Researcher: The target is a VOC family protein from Gammaproteobacteria, possibly just one domain of it, and the binder is a 64-residue minibinder.

The target sequence: MVGSLGDCMASFAYVTLQVGDIPRVRDWYVEVVGLHLERETAGQIAVLRGEGGCRLCLESGPPVSEPSRVDLLFEVASVDETHARLVRRGATFWRGPTDELYGHRNAILFDPVGHKVEFFERLAET

The starting binder: MSEIDRLLAQLPPDDAAGFRRLIDQVENSNPAGSDFATRELKTIVRQMRYFVREHRQEVARAAR

Backbone model:
């Protein structure tokens, strides 16, 4: 029997954002979020990969008119440690570490285009 | 009263505090009127206008 999950399940592979300045946005996600540059075609596309295989693609083009309507969530081992490290490196968070009613602890900032970026961790199970 | 001040006054307190932190960082780390600071503040102002618009819509819906 070929793989048991071969019939109807889709894999979530990529999210693509159009940005006006690929090198600036790419460097921000590498340095602040810790994504790895997987491949790049200068002036056209940069493909970034996180732990666990999720990919963020940046391609040349005008950003959405309201970038803060895009909300990207990145799971980390410790929101407090991530926040402290990034603040020491000069980042400013729109919201510092906070517990949410839905069982996450998070901290929120904006990328260079204005997309919302959240670092989160799951709180202890109920 | 500046546009920044007017926008901050129209936001919920927690949102306003977040934007105040962003604005303070830009202004405290850069010469007034520098190209970098000007660009960063314009981005923050655009974001605040969006958040004010969303807040106004929430208030209007709750009043119906």
């Amino acid at each position: 029997m070929v793989g048991s999950l071969g019939d109807c399940m889709a894999s979530f592979a990529y999210v693509t954002l159009q940005v006006g300045d690929i090198p600036r946005v790419r460097d921000w996600y590498v340095e602040v979020v810790g994504l790895h540059l997987e491949r790049e075609t200068a002036g056209q596309i940069a493909v970034l990969r996180g732990e666990g295989g999720c990919r963020l693609c940046l391609e040349s083009g005008p950003p959405v008119s309201e970038p803060s309507r895009v909300d990207l969530l990145f799971e980390v081992a410790s929101v407090d440690e991530t926040h402290a490290r990034l603040v020491r490196r000069g980042a400013t968070f729109w919201r510092g570490p906070t517990d949410e009613l839905y069982g996450h602890r998070n901290a929120i900032l904006f990328d260079p285009v204005g997309h919302k970026v959240e670092f989160f961790e799951r709180l202890a199970e109920t | 009263m500046s546009e920044i001040d007017r926008l901050l006054a129209q936001l919920p307190p927690d949102d306003a505090a977040g934007f105040r932190r962003l604005i303070d960082q830009v202004e405290n780390s850069n010469p007034a009127g520098s190209d970098f600071a000007t660009r960063e503040l314009k981005t923050i102002v655009r974001q605040m206008r969006y958040f004010v618009r969303e807040h106004r819509q929430e208030v209007a819906r709750a009043a119906r």

What is the site like?

Modeller: The target's W94 and F110 offer an aromatic surface, met by the binder's helices 2 and 3. Nearby are the target's T92 and its charged R24, E66 and R69. Every structure and binding outcome here comes from computation, not from measurement.

Researcher: The first design has binder mutations G18L and F51W. G18 grazes the target's W94, and F51 rests against W94 and F110. Pick the word for its binding: stronger or weaker?

Modeller: Weaker, by prediction, and with no reliable placement on the target. Both mutations add bulk beside W94, so crowding is plausible, though either could be responsible. The starting binder remains the parent sequence.

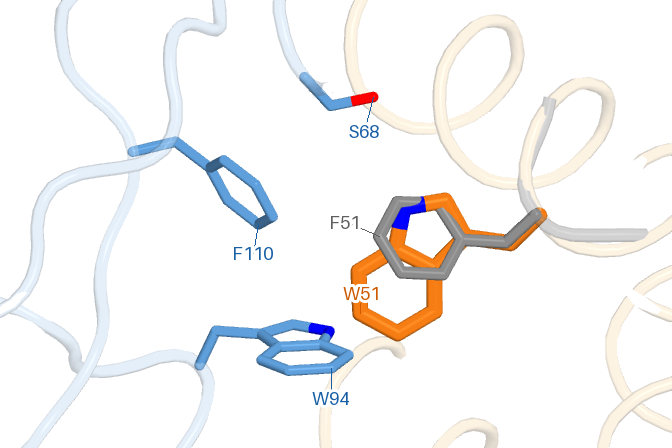
F51W by target S68, W94 and F110, with the variant laid onto the earlier pose, the old side chain gray, the new one orange and target residues blue. Throughout, dashed lines are the polar contacts of just the one model drawn; the description keeps to bonds found in a majority of the models.

Researcher: In helix 3, Q47 lies against the target's F110 and hydrogen-bonds to the backbone of G114. What is the net effect of Q47I?

Modeller: A large predicted gain. I47 gives up the hydrogen bond but nestles against the target's S68, F110 and G114, while the binder's R39 now leans on target R24. A branched hydrocarbon probably suits the aromatic surface better than a polar amide, which is costly to strip of water. This becomes the parent sequence.

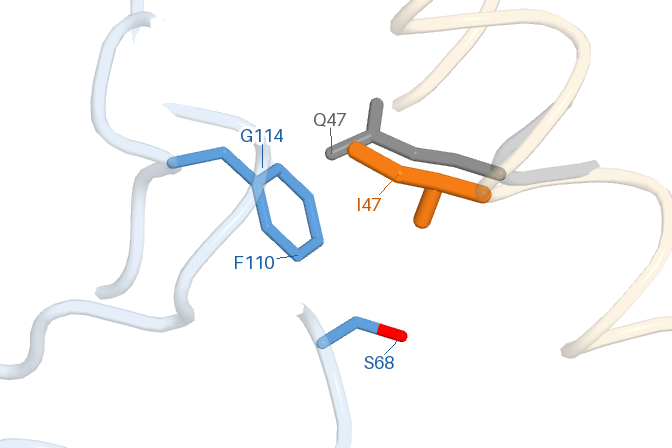
Q47I with target S68, F110 and G114.

Researcher: Q25 in helix 2 touches the target's T92, while Q57 has no lasting contact. Would Q25S with Q57A hurt the binder's grip?

Modeller: No, it is predicted to improve it. S25 stays against T92 and adds a hydrogen bond, while A57 remains off the target. The short hydroxyl side chain is the likelier cause, although neither mutation is tried alone. Both join the parent sequence.

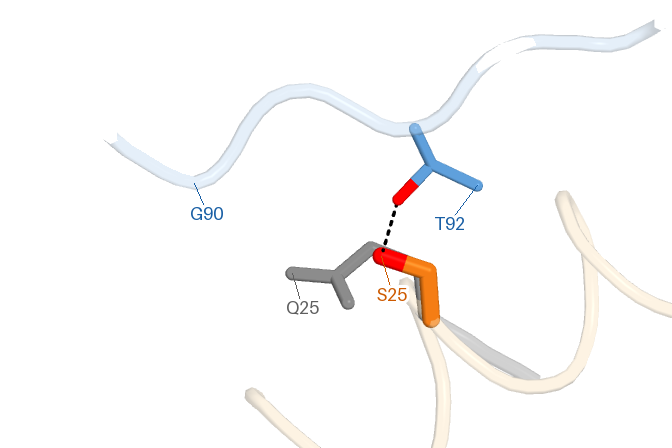
Q25S with target G90 and T92.

Researcher: E27 and N28 in helix 2 and N30 in the following loop have no regular partner on the target. Weaker or stronger with E27K, N28R and N30Y?

Modeller: Neither, in the prediction. R28 only brushes the target's T92, and the other two stay clear, which seems too little to matter. The parent sequence stands.

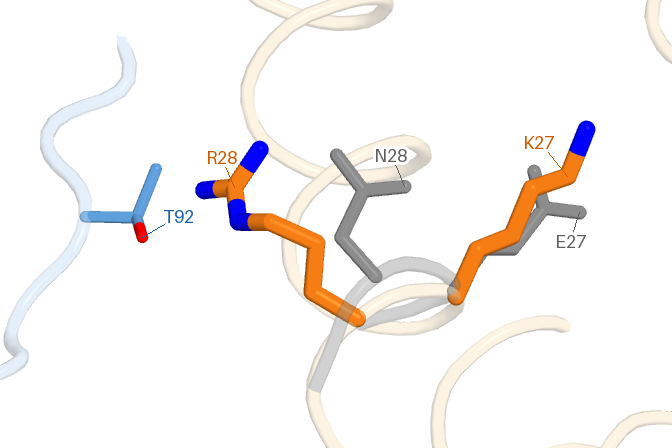
N28R and E27K with target T92.

Researcher: F19 sits against the target's W94, L22 against T92, W94 and F110, and R46 just reaches P67. Would F19K, L22S and R46V tighten or loosen the grip?

Modeller: Loosen it greatly, the model says, leaving no dependable pose. Lysine and serine probably make poor replacements for the hydrophobic cover over W94, but R46V may contribute too.

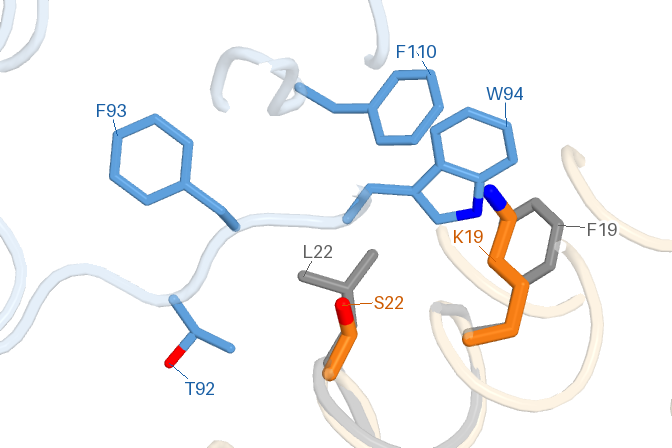
L22S and F19K, laid onto the earlier pose, with target T92, F93, W94 and F110.

Researcher: In helix 3, E40 forms a salt bridge with the target's R24, and E58 is free of the target. Is binding stronger or weaker with E40D and E58A?

Modeller: Weaker, as modelled. Neither new residue holds a contact, so the bridge is gone. Aspartate keeps the charge but is one carbon shorter, and may fall short of R24 in this design.

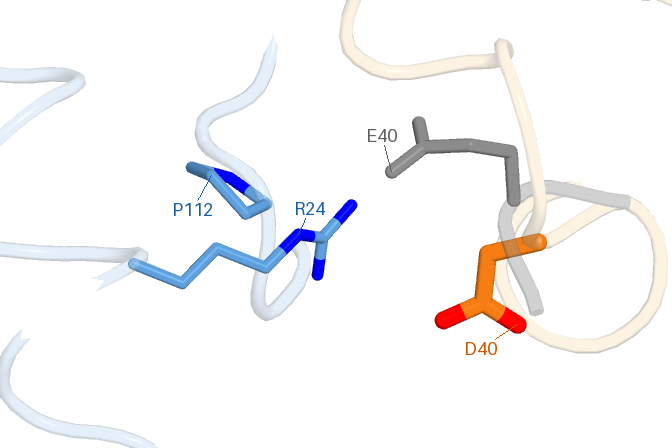
E40D with target R24 and P112.

Researcher: Take F19V, E40L and T43I. F19 meets the target's W94, E40 pairs with R24, and T43 skims P112, V113 and G114. What is the net effect?

Modeller: A large predicted loss, with no trustworthy pose. Valine offers less surface than phenylalanine, leucine cannot form a salt bridge, and isoleucine is bulkier than threonine. Any of these could matter.

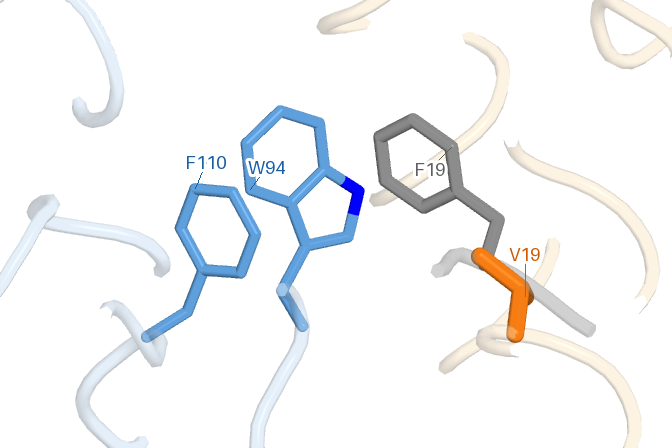
F19V, laid onto the earlier pose, with target W94 and F110.

Researcher: The binder's R39 lies against the target's R24 despite their like charges, and R46 lightly touches P67. Would R39W with R46M hurt the grip?

Modeller: Yes, predicted binding is far weaker and the placement uncertain. One might expect relief from removing that repulsion, so the parent's contacts don't explain this well.

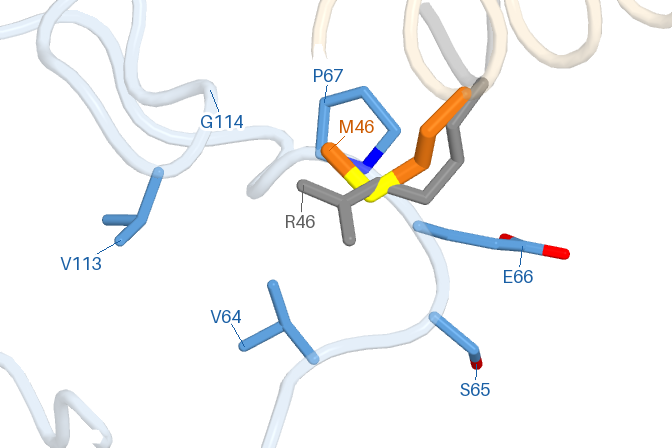
R46M with target V64, S65, E66, P67, V113 and G114.

Researcher: Now E40D alone, again changing the salt-bridge partner of the target's R24. Weaker or stronger?

Modeller: Weaker, by prediction. D40 loses the bridge, the binder's R39 leaves R24, and its F36 settles against the target's E31, V32 and R89. That suggests this end of helix 3 shifts. E40D is thus enough to set this parent sequence back.

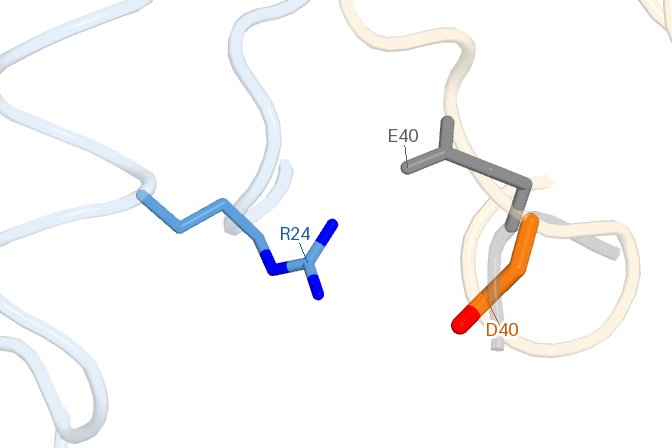
E40D with target R24.

Researcher: Would N30Y alone, at that loop position with no target partner, tighten or loosen the grip?

Modeller: Neither, likely: the prediction holds level. Y30 finds no partner either, and an aromatic ring presumably needs a surface within reach to help.

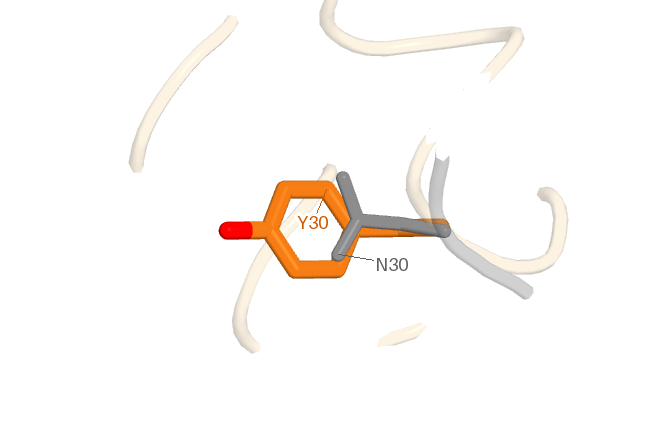
N30Y, with no target residue close enough to draw.

Researcher: And E58A alone, where the glutamate makes no consistent contact: stronger or weaker?

Modeller: About equal, as computed. A58 also stays off the target, which supports E40D as the cause of the loss when the two are combined.

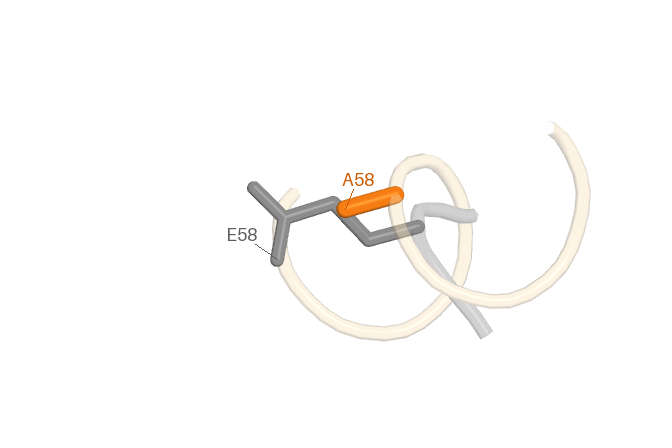
E58A, with no target residue near enough to show.

Researcher: E27 in helix 2 and D35 in helix 3 both sit out of contact. What is the net effect of E27K with D35K?

Modeller: No net effect is predicted. Neither lysine engages the target, so these charge reversals seem too remote to count. The parent sequence still carries just Q47I, Q25S and Q57A.

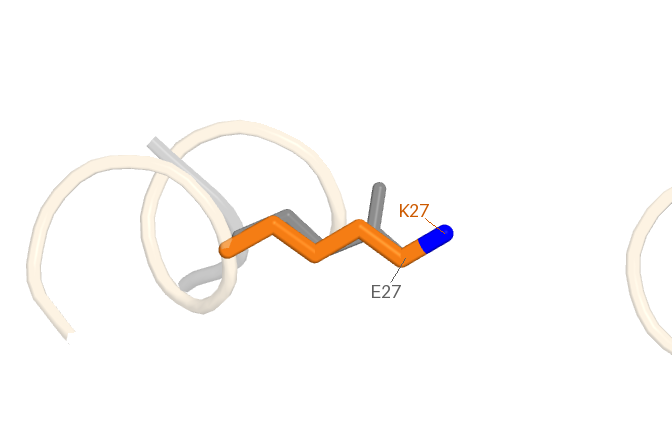
E27K, with no target residue in drawing range.

Researcher: R21 in helix 2 hydrogen-bonds to the backbone of the target's F93 and W94, and R46 grazes P67. Would R21L with R46K hurt the grip?

Modeller: Yes, severely in the prediction, and no clear pose emerges. Leucine's side chain cannot donate those hydrogen bonds, which is a plausible cause. Still, R46K cannot be cleared merely because it keeps the charge.

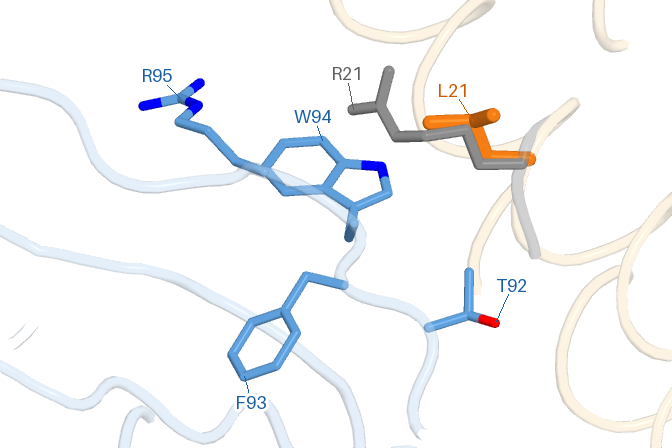
R21L with target T92, F93, W94 and R95.

Researcher: F19 and L22 both cover the target's W94, with L22 also meeting T92 and F110. Weaker or stronger with F19H and L22E?

Modeller: Much weaker, as modelled, with no reliable docking. R46 is intact here, so changing this pair is sufficient. A polar ring and a carboxylate probably fare badly when buried against the aromatic surface.

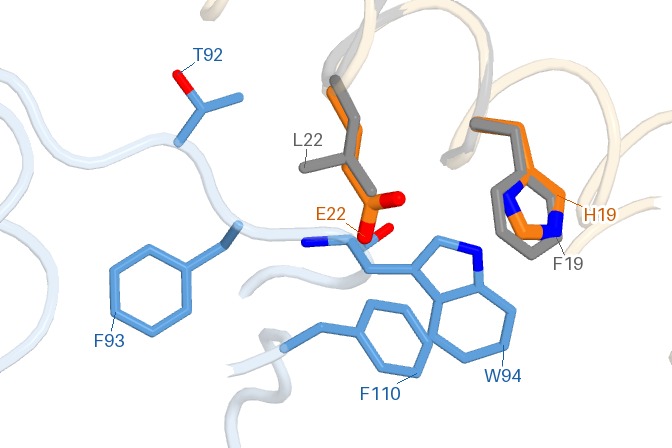
L22E and F19H, laid onto the earlier pose, with target T92, F93, W94 and F110.

Researcher: E40 bridges to the target's R24, R53 bridges to E66, and R46 brushes P67. Would E40Q, R46H and R53E tighten or loosen the grip?

Modeller: Loosen it sharply, by prediction, and the pose becomes doubtful. Q40 lacks the charge for its bridge, and E53 would face another acid. Lost charge pairing is a reasonable inference, but the share of R46H is unknown.

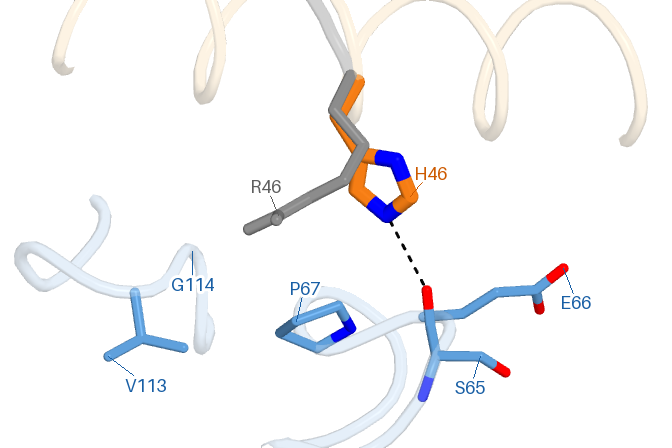
R46H with target S65, E66, P67, V113 and G114.

Researcher: Consider L22M, R46Q and R53L. L22 contacts the target's T92, W94 and F110, R46 the edge of P67, and R53 pairs with E66. Stronger or weaker?

Modeller: Far weaker in the model, again without a credible pose. Methionine stays hydrophobic but changes shape, and leucine cannot pair with E66. Every design that replaces R46 fares very badly, so it may matter more than its light contact suggests, though it never changes alone.

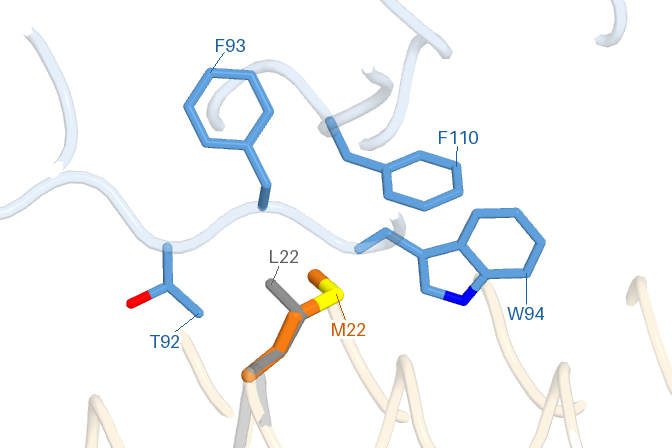
L22M with target T92, F93, W94 and F110.

Researcher: The binder's D24, in helix 2, has no persistent contact. What is the net effect of D24A?

Modeller: None is predicted. A24 stays clear of the target too, so this position appears to contribute little.

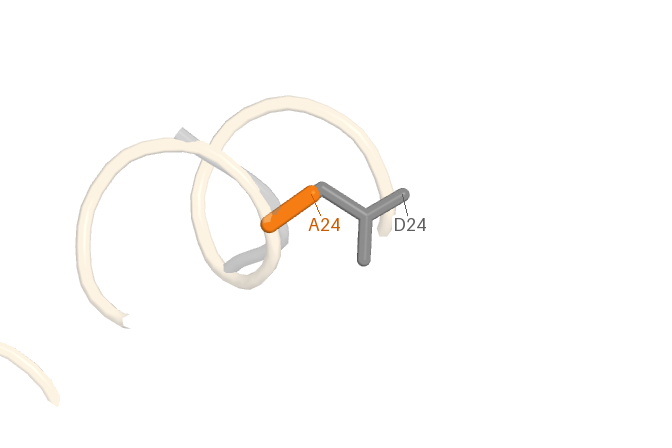
D24A, with no target residue close enough to appear.

Researcher: S29 in helix 2 and F36 in helix 3 have no stable target contacts, while E40 bridges to the target's R24. Would S29T, F36E and E40D hurt the grip?

Modeller: No, they are predicted to improve it, and all three enter the parent sequence. T29 and E36 stay off the target, but D40 now forms the salt bridge with R24. So aspartate can reach in the right setting. With E40D alone, F36 finds another target patch, and replacing it may remove that competing arrangement. That is an inference, since neither F36E nor S29T is isolated.

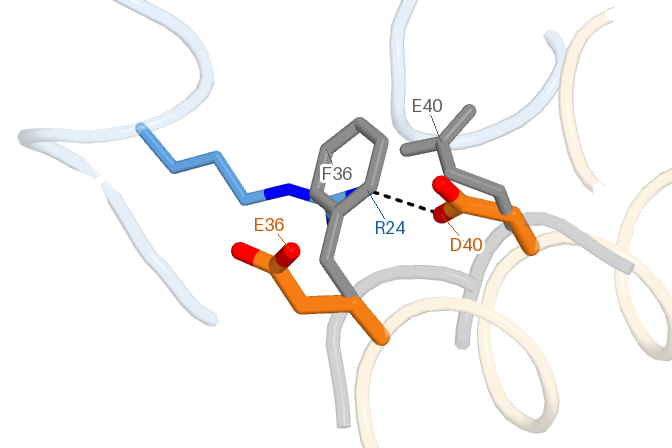
E40D and F36E with target R24.

Researcher: Which design is best overall?

Modeller: That one, carrying Q25S, S29T, F36E, E40D, Q47I and Q57A. Its predicted binding is far better than the start's, and its interface is modelled with confidence.

Its sequence: MSEIDRLLAQLPPDDAAGFRRLIDSVENTNPAGSDEATRDLKTIVRIMRYFVREHRAEVARAAR

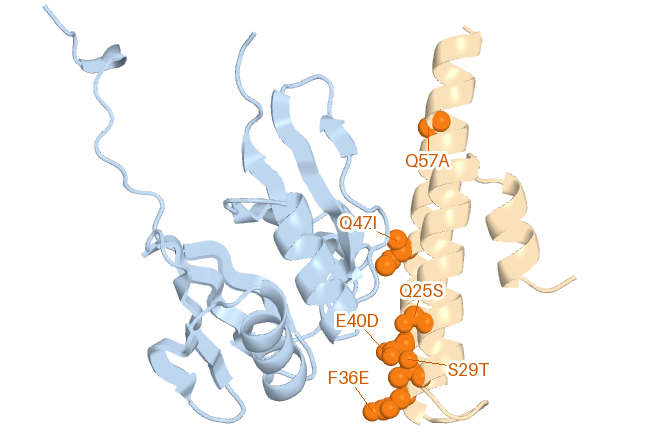
The final complex, with the target pale blue, the binder pale orange and side chains that differ from the start as orange spheres.

Researcher: So what does this target want from a binder?

Modeller: The predictions favor hydrophobic cover over the target's W94 and F110, supplied by the binder's F19, L22, F51 and I47, with isoleucine at 47 the clearest single gain. Around that core, they favor the binder's R21 bonding to the backbone of target F93 and W94, a small hydroxyl at 25 for target T92, and Y50 against target E66 and R69. The binder's R53 complements target E66, and an acid at 40 complements target R24, with aspartate helping only in the design that also has F36E and S29T.

The predictions argue against polar replacements at binder positions 19 and 22 together, added bulk at 18 and 51 together, and designs that break the salt bridges. Keeping R39 and R46 is prudent, though their roles are unresolved. The mutations at 24, 27, 28, 30, 35 and 58 bring no predicted benefit.